# Mutations in a minibinder directed at a Kangiella nuclease

A methionine, a flexible hydrophobic residue in an otherwise charged loop, marked the site on the target, an SNase domain nuclease from Kangiella. All structures and outcomes described here were computed predictions, not experimental measurements.

Target sequence: MIICCERGNGFTIRLKDIDAPERDQPYAEKSRAYMQELVMDKPVKLVGDKRDKYGRLLVDLVVDGKSVNEIMIREGMAWRWRYSKSKKLKQLEDSAKEKEKGLWSLPENQRMEPWEWRKKHMRRGSWKGR

Starting 88-residue binder: MTEKEFLEKLKKLSPKEKIEEFIEFLKEKGLLSEKYLKELEKFKNADSVNIFEGGGVYFVAKPEGDERYVLMIPKSPDFKGKDWLFYN

Computed backbone of the complex, before any changes:
Amino acid sequence: MIICCERGNGFTIRLKDIDAPERDQPYAEKSRAYMQELVMDKPVKLVGDKRDKYGRLLVDLVVDGKSVNEIMIREGMAWRWRYSKSKKLKQLEDSAKEKEKGLWSLPENQRMEPWEWRKKHMRRGSWKGR
Amino acid sequence: MTEKEFLEKLKKLSPKEKIEEFIEFLKEKGLLSEKYLKELEKFKNADSVNIFEGGGVYFVAKPEGDERYVLMIPKSPDFKGKDWLFYN
Repeated sequence: MIICCERGNGFTIRLKDIDAPERDQPYAEKSRAYMQELVMDKPVKLVGDKRDKYGRLLVDLVVDGKSVNEIMIREGMAWRWRYSKSKKLKQLEDSAKEKEKGLWSLPENQRMEPWEWRKKHMRRGSWKGR
Repeated sequence: MTEKEFLEKLKKLSPKEKIEEFIEFLKEKGLLSEKYLKELEKFKNADSVNIFEGGGVYFVAKPEGDERYVLMIPKSPDFKGKDWLFYN
């Protein structure tokens, strides 16, 4: 099951092994719009049956046989999750940095990792951010 | 019949009947395209189908092993996608 909604509405999925910009973070709108374009009007396959401590379904999201999770990293639309052990996502992220793709084209002071952004910009009323 | 009442009604139907009713619902709302019709036809033979809504979007989901296929249909022809969030 997949929902695309603001916090607190319906249920949520989490893309496994990636960490996208937060709502008010630089590049957030471009990252969100890019993902929407990948999945709009297409069947989307959700791979995974595990949930995180907030009840979110942890998934690899697949469209047209291609991992959206990998595409997002490859194109500089998201960071690799801080605790990810994926060597493939690390390679894709390093390549995106080298090629200055997406968010990697921003000045360094505008590329704060989402987990640091969440710590610095406390998010009131959101249990999923715990 | 409200949208909520309609979606509750669908829960009692077989996958084929759910999809047929949902297709007619989309027609009445002016939301059915040939592309959506083509994709929805693929769901009629599923072992189960779940149709629900959220964030300005209808979701049509079917299981396949430990995976799920989901089709997303905006409730509005001018849907901008700003109400969509993906979570890390």

This methionine, Met40, lay between a helix and the target strand containing Val44, Lys45 and Leu46. The binder's third strand paired with that strand through backbone hydrogen bonds, while its C-terminal loop rested against the helix. Each mutant was built on the working design, the best sequence up to that point.

## 1. Lys35Thr and Gly81Asp

What Lys35Thr with Gly81Asp did to predicted binding was leave it about as it was. Binder Lys35 had packed against target Asp41 and hydrogen-bonded to its backbone, whereas the shorter threonine only grazed it. In the binder's loop, Asp81 found no lasting partner. The binder shifted and gained packing on target Met40 and Pro43, which may have offset the loss. The starting design was retained.

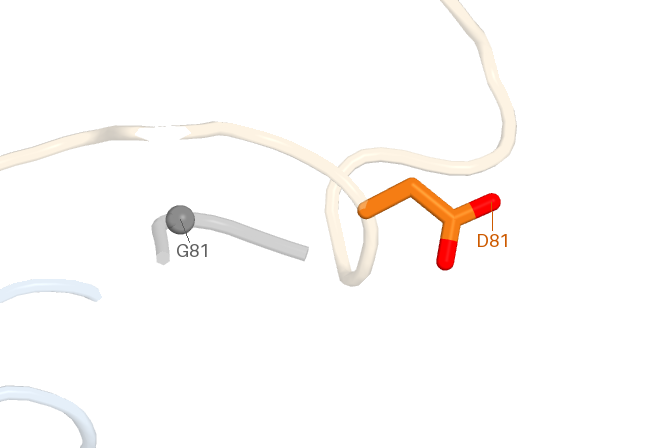
Gly81Asp, with the old binder laid onto the new pose, the old side chain gray and the new one orange; no target residue (blue elsewhere) was close enough to draw. The close-ups each come from a single predicted structure, whose polar contacts are dashed; the text counts only contacts that most of the models share.

## 2. Ala61Leu and Pro74Glu

In predicted binding, the Ala61Leu/Pro74Glu mutant outperformed the working design. On the binder's second strand, Leu61 reached target Phe11, where alanine had made no lasting contact. Position 74, on the third strand, went from brushing target Asp41 to packing against Met40, and binder Val57 and Met72 joined it as the pose shifted. Greater hydrophobic burial plausibly helped, although neither mutation was tested alone. Both were carried forward.

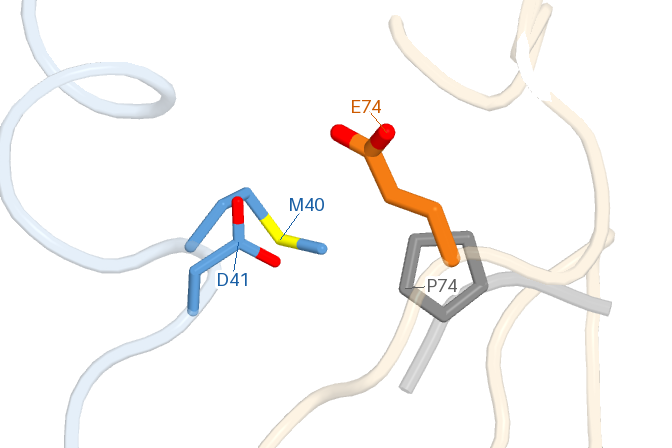
Pro74Glu beside target Met40 and Asp41.

## 3. Phe52Leu and Leu71Ala

Next to the working design, the Phe52Leu/Leu71Ala mutant was predicted to bind far worse. Binder Phe52, on the first strand, had rested on target Cys5, and Leu71, on the third, on target Lys42. The smaller side chains may have left gaps, but the mutant could not be placed reliably. It was discarded.

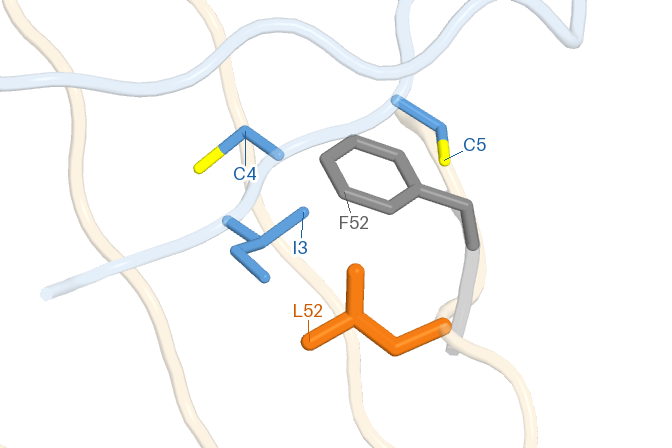
Phe52Leu, laid onto the earlier design's pose, with target Ile3, Cys4 and Cys5.

## 4. Asp83Glu and Leu85Gly

The main finding for Asp83Glu with Leu85Gly was a weaker modelled interaction. Neither acid at binder loop position 83 held a steady contact. Leu85 had packed against target Gln36, whereas glycine made a backbone hydrogen bond with target Cys4, and binder Val57 left target Met40. Lost packing and a more flexible loop may have outweighed the new bond. Neither mutation was kept.

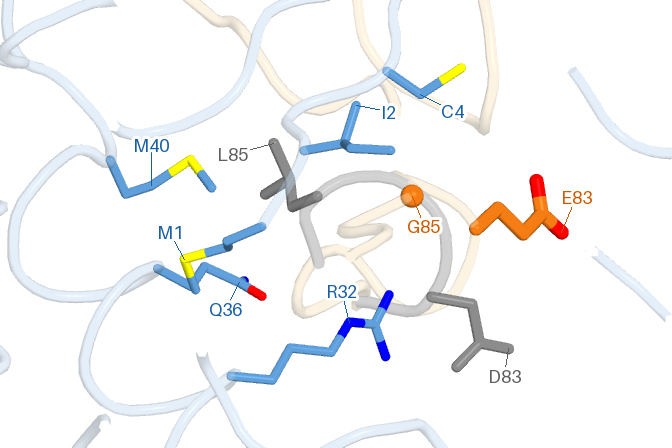
Leu85Gly and Asp83Glu with target residues including Cys4, Arg32, Gln36 and Met40.

## 5. Asp83Asn and Phe86Ile

The effect of Asp83Asn with Phe86Ile was to weaken predicted binding greatly. In the binder's loop, Asp83 had lacked a steady partner, while Phe86 had lain against target Arg32. A branched isoleucine may substitute poorly for that flat ring, but no dependable complex emerged to show this. The pair was dropped.

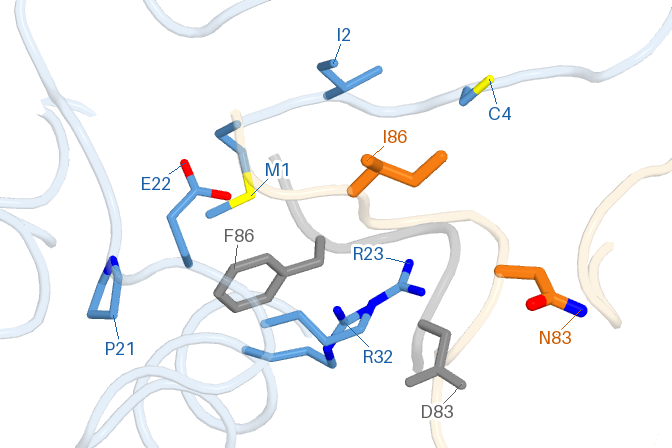
Phe86Ile and Asp83Asn with target residues including Ile2, Arg23 and Arg32.

## 6. Tyr36Leu

The Tyr36Leu mutant's computed binding surpassed that of the working design. Tyr36, on the binder's third helix, had packed against and hydrogen-bonded to target Asp41, which leucine scarcely reached. Binder Asn88 also lost its hydrogen bond to target Asp19. These losses did not explain the gain, though the acidic Asp41 may be better left to solvent than covered by a ring. Leu36 entered the working design.

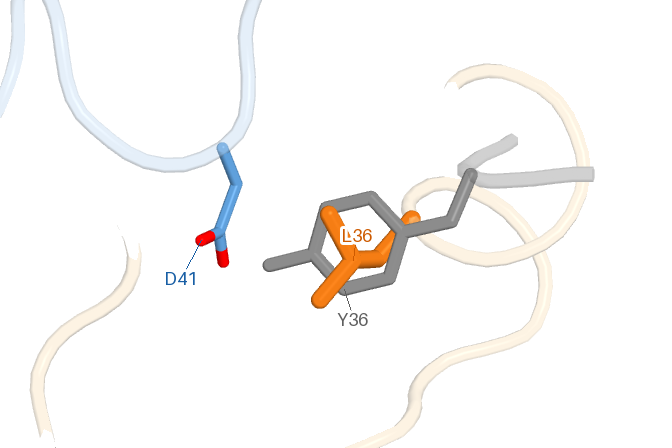
Tyr36Leu beside target Asp41.

## 7. Lys80Tyr and Asn88Leu

Compared with the working design, the Lys80Tyr/Asn88Leu mutant was expected to bind far worse. Neither binder loop position held a lasting target contact before or after, so direct contacts offered no explanation. The binder did move on the target when these polar residues became more hydrophobic. The mutant was set aside.

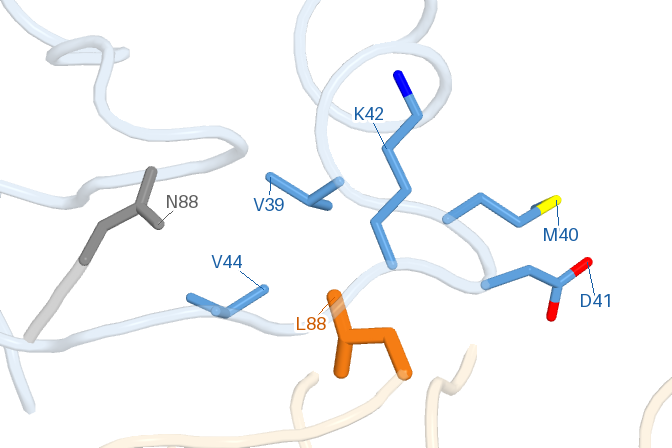
Asn88Leu, with the old binder laid onto the new pose, near target Val39 to Lys42 and Val44.

## 8. Met72Lys and Phe86Ser

The point to note about Met72Lys with Phe86Ser was that it sharply weakened the predicted interaction. Met72, on the binder's third strand, had nestled among target Val39, Met40 and Val44; lysine instead hydrogen-bonded to the backbone of Val39 and Lys42. Binder Phe86 had by now settled against target Ile2, which serine only skimmed. The pose shifted, and binder Trp84 left target Met40. Polar groups probably suited these hydrophobic surfaces poorly, and neither was kept.

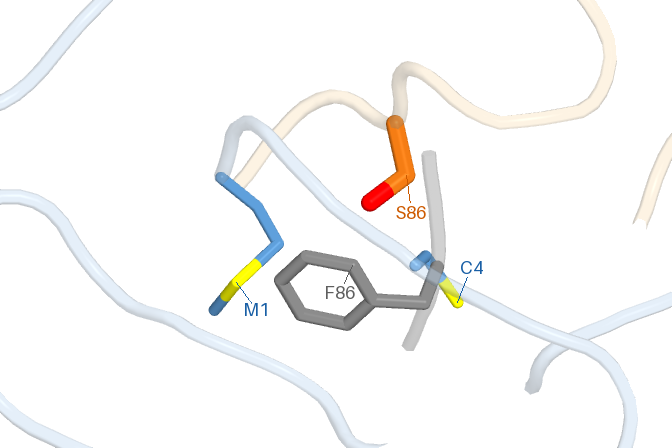
Phe86Ser, with the old binder laid onto the new pose, near target Met1 and Cys4.

## 9. Val70Arg and Phe86Trp

What Val70Arg with Phe86Trp did to modelled binding was weaken it severely. Binder Val70 had paired its backbone with target Val44 and packed against Leu46, an awkward setting for a long, charged arginine. Tryptophan may also have been too bulky beside target Ile2. With no reliable pose, both explanations remained tentative, and the working design stood.

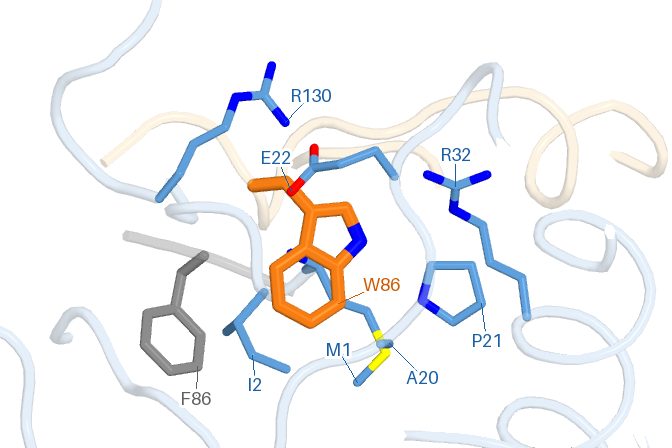
Phe86Trp, laid onto the earlier design's pose, with target residues including Met1, Ile2 and Arg32.

## 10. Glu67Ile and Glu74Val

The Glu67Ile/Glu74Val mutant's predicted binding fell far short of the working design's. On the binder's third strand, Glu67 had formed a salt bridge with target Lys45, and Glu74 a hydrogen bond with target Gln36. The replacements still packed against Lys45 and Met40 but lost both polar links, and binder Trp84 left Met40. New backbone hydrogen bonds did not compensate, perhaps because the charge pair mattered more. Both mutations were dropped.

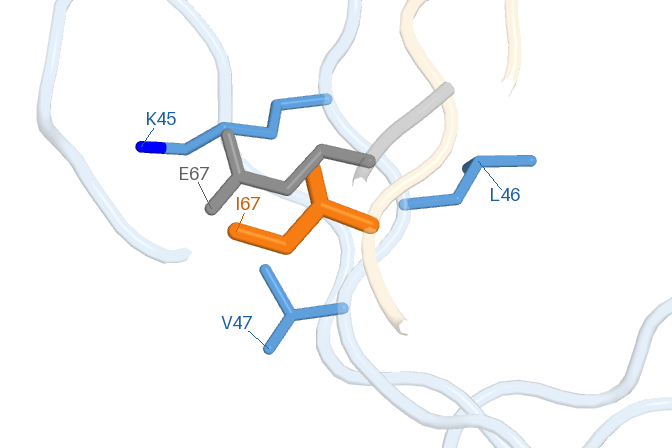
Glu67Ile beside target Lys45, Leu46 and Val47.

## 11. Tyr69Met and Phe86Ser

Relative to the working design, the Tyr69Met/Phe86Ser mutant was computed to bind far worse. Binder Tyr69, on the pairing strand, had lain against target Lys45, and Phe86 against target Ile2. Removing both rings presumably cost packing surface, although no trustworthy pose was obtained. The mutant was not retained.

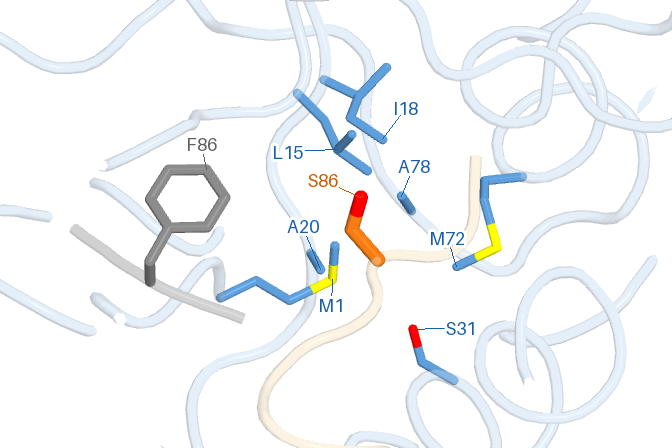
Phe86Ser, laid onto the earlier design's pose, with target residues including Met1, Ala20 and Ser31.

## 12. Glu74Pro and Leu85Phe

The main finding for Glu74Pro with Leu85Phe was a stronger predicted interaction. The restored binder Pro74 kept the packing on target Met40 without the hydrogen bond to Gln36. In the binder's loop, Leu85 had made backbone hydrogen bonds with target Ile3 and Cys4, whereas Phe85 packed among Met1, Ile3, Arg32 and Met35. Either proline's rigidity or the ring's broader reach could have helped. Both were carried forward.

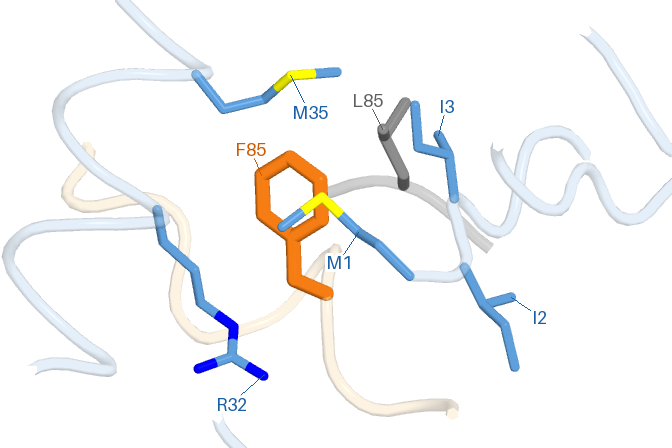
Leu85Phe, with the old binder laid onto the new pose, among target Met1, Ile2, Ile3, Arg32 and Met35.

## 13. Phe85Leu

The effect of Phe85Leu was to leave predicted binding essentially unchanged. Leucine kept only the packing on target Ile3, while binder Phe86 gained a backbone hydrogen bond with target Ile2. The ring at position 85 thus appeared dispensable, pointing to Glu74Pro as the main source of the preceding gain. The working design kept Phe85.

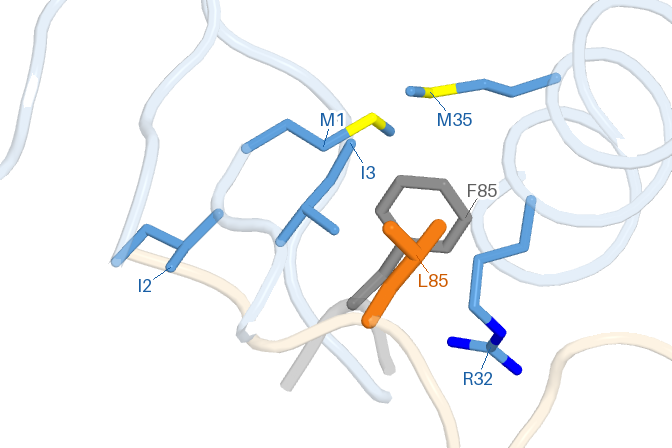
Phe85Leu among target Met1, Ile2, Ile3, Arg32 and Met35.

## 14. Phe52His and Tyr87Val

In modelled binding, the Phe52His/Tyr87Val mutant greatly underperformed the working design. Binder Phe52 had covered target Cys5 and Glu6, while loop residue Tyr87 had only brushed target Met1, Ile2 and Thr12. The smaller, more polar histidine may have packed less well, but the complex was too uncertain to assign a cause. The pair was discarded.

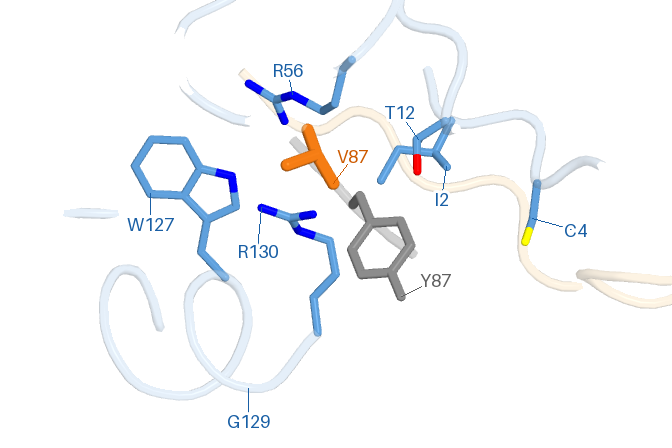
Tyr87Val with target residues including Ile2, Cys4, Thr12 and Arg56.

## 15. Leu36Tyr

Next to the working design, the Leu36Tyr mutant was predicted to bind worse. Tyrosine regained its hydrogen bond and packing with target Asp41, but binder Leu71 left target Pro43, and binder Asn88 lost hydrogen bonds to Glu22 and Arg56. Accommodating the ring may have disturbed the wider fit, consistent with mutant 6. Leu36 was retained.

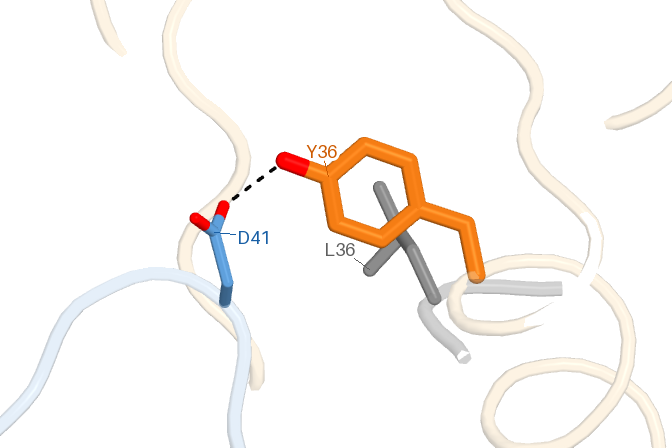
Leu36Tyr beside target Asp41.

## 16. Leu36Tyr and Val70Ile

The point to note about Leu36Tyr with Val70Ile was that it weakened the computed interaction. Binder Tyr36 again engaged target Asp41, and Leu71 again left target Pro43. Ile70 reproduced valine's backbone pairing with target Val44 and its packing on Val44 and Leu46. Since tyrosine alone had also fared worse, isoleucine seemed tolerated but offered no rescue. Neither was adopted.

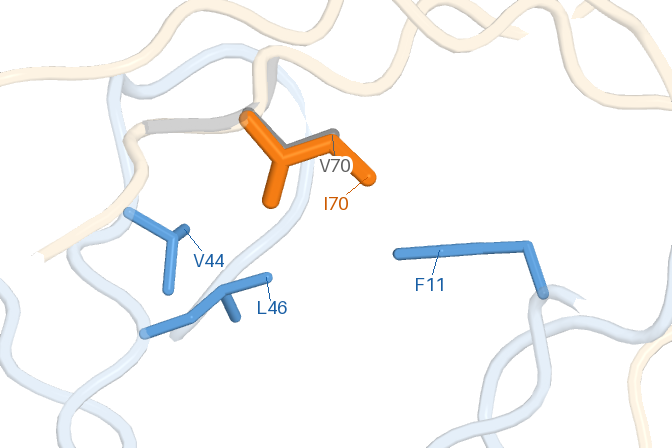
Val70Ile beside target Phe11, Val44 and Leu46.

## Final design and the target's preferences

The best design overall was mutant 12, which differed from the start by Tyr36Leu, Ala61Leu and Leu85Phe. It was predicted to bind far better than the starting design, with a confidently modelled interface.

Final sequence: MTEKEFLEKLKKLSPKEKIEEFIEFLKEKGLLSEKLLKELEKFKNADSVNIFEGGGVYFVLKPEGDERYVLMIPKSPDFKGKDWFFYN

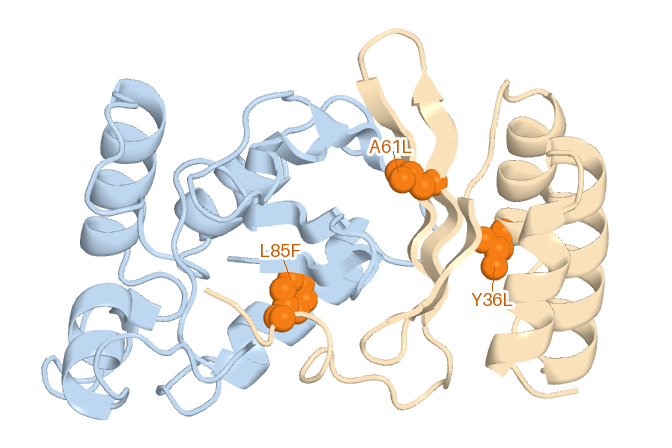
The final complex, with the target pale blue, the binder pale orange and side chains differing from the start as orange spheres.

The predictions favored a binder strand whose Arg68, Val70 and Met72 paired through the backbone with target Leu46, Val44 and Asp41. Around it they favored hydrophobic side chains: valine or perhaps isoleucine at 70, Leu61 against target Phe11, and Val57, Met72, Pro74 and Trp84 around target Met40. Binder Glu67 and Tyr69 met target Lys45 with an opposite charge and a ring. Leucine was preferred to tyrosine at binder position 36, despite the lost hydrogen bond, and either leucine or phenylalanine served at 85.

The predictions disfavored positive charges at binder positions 70 and 72, glycine at 85, loss of the acid at 67, and every tested replacement of Phe52 or Phe86. Each of those changes came with a second mutation, so their individual costs remained inferences.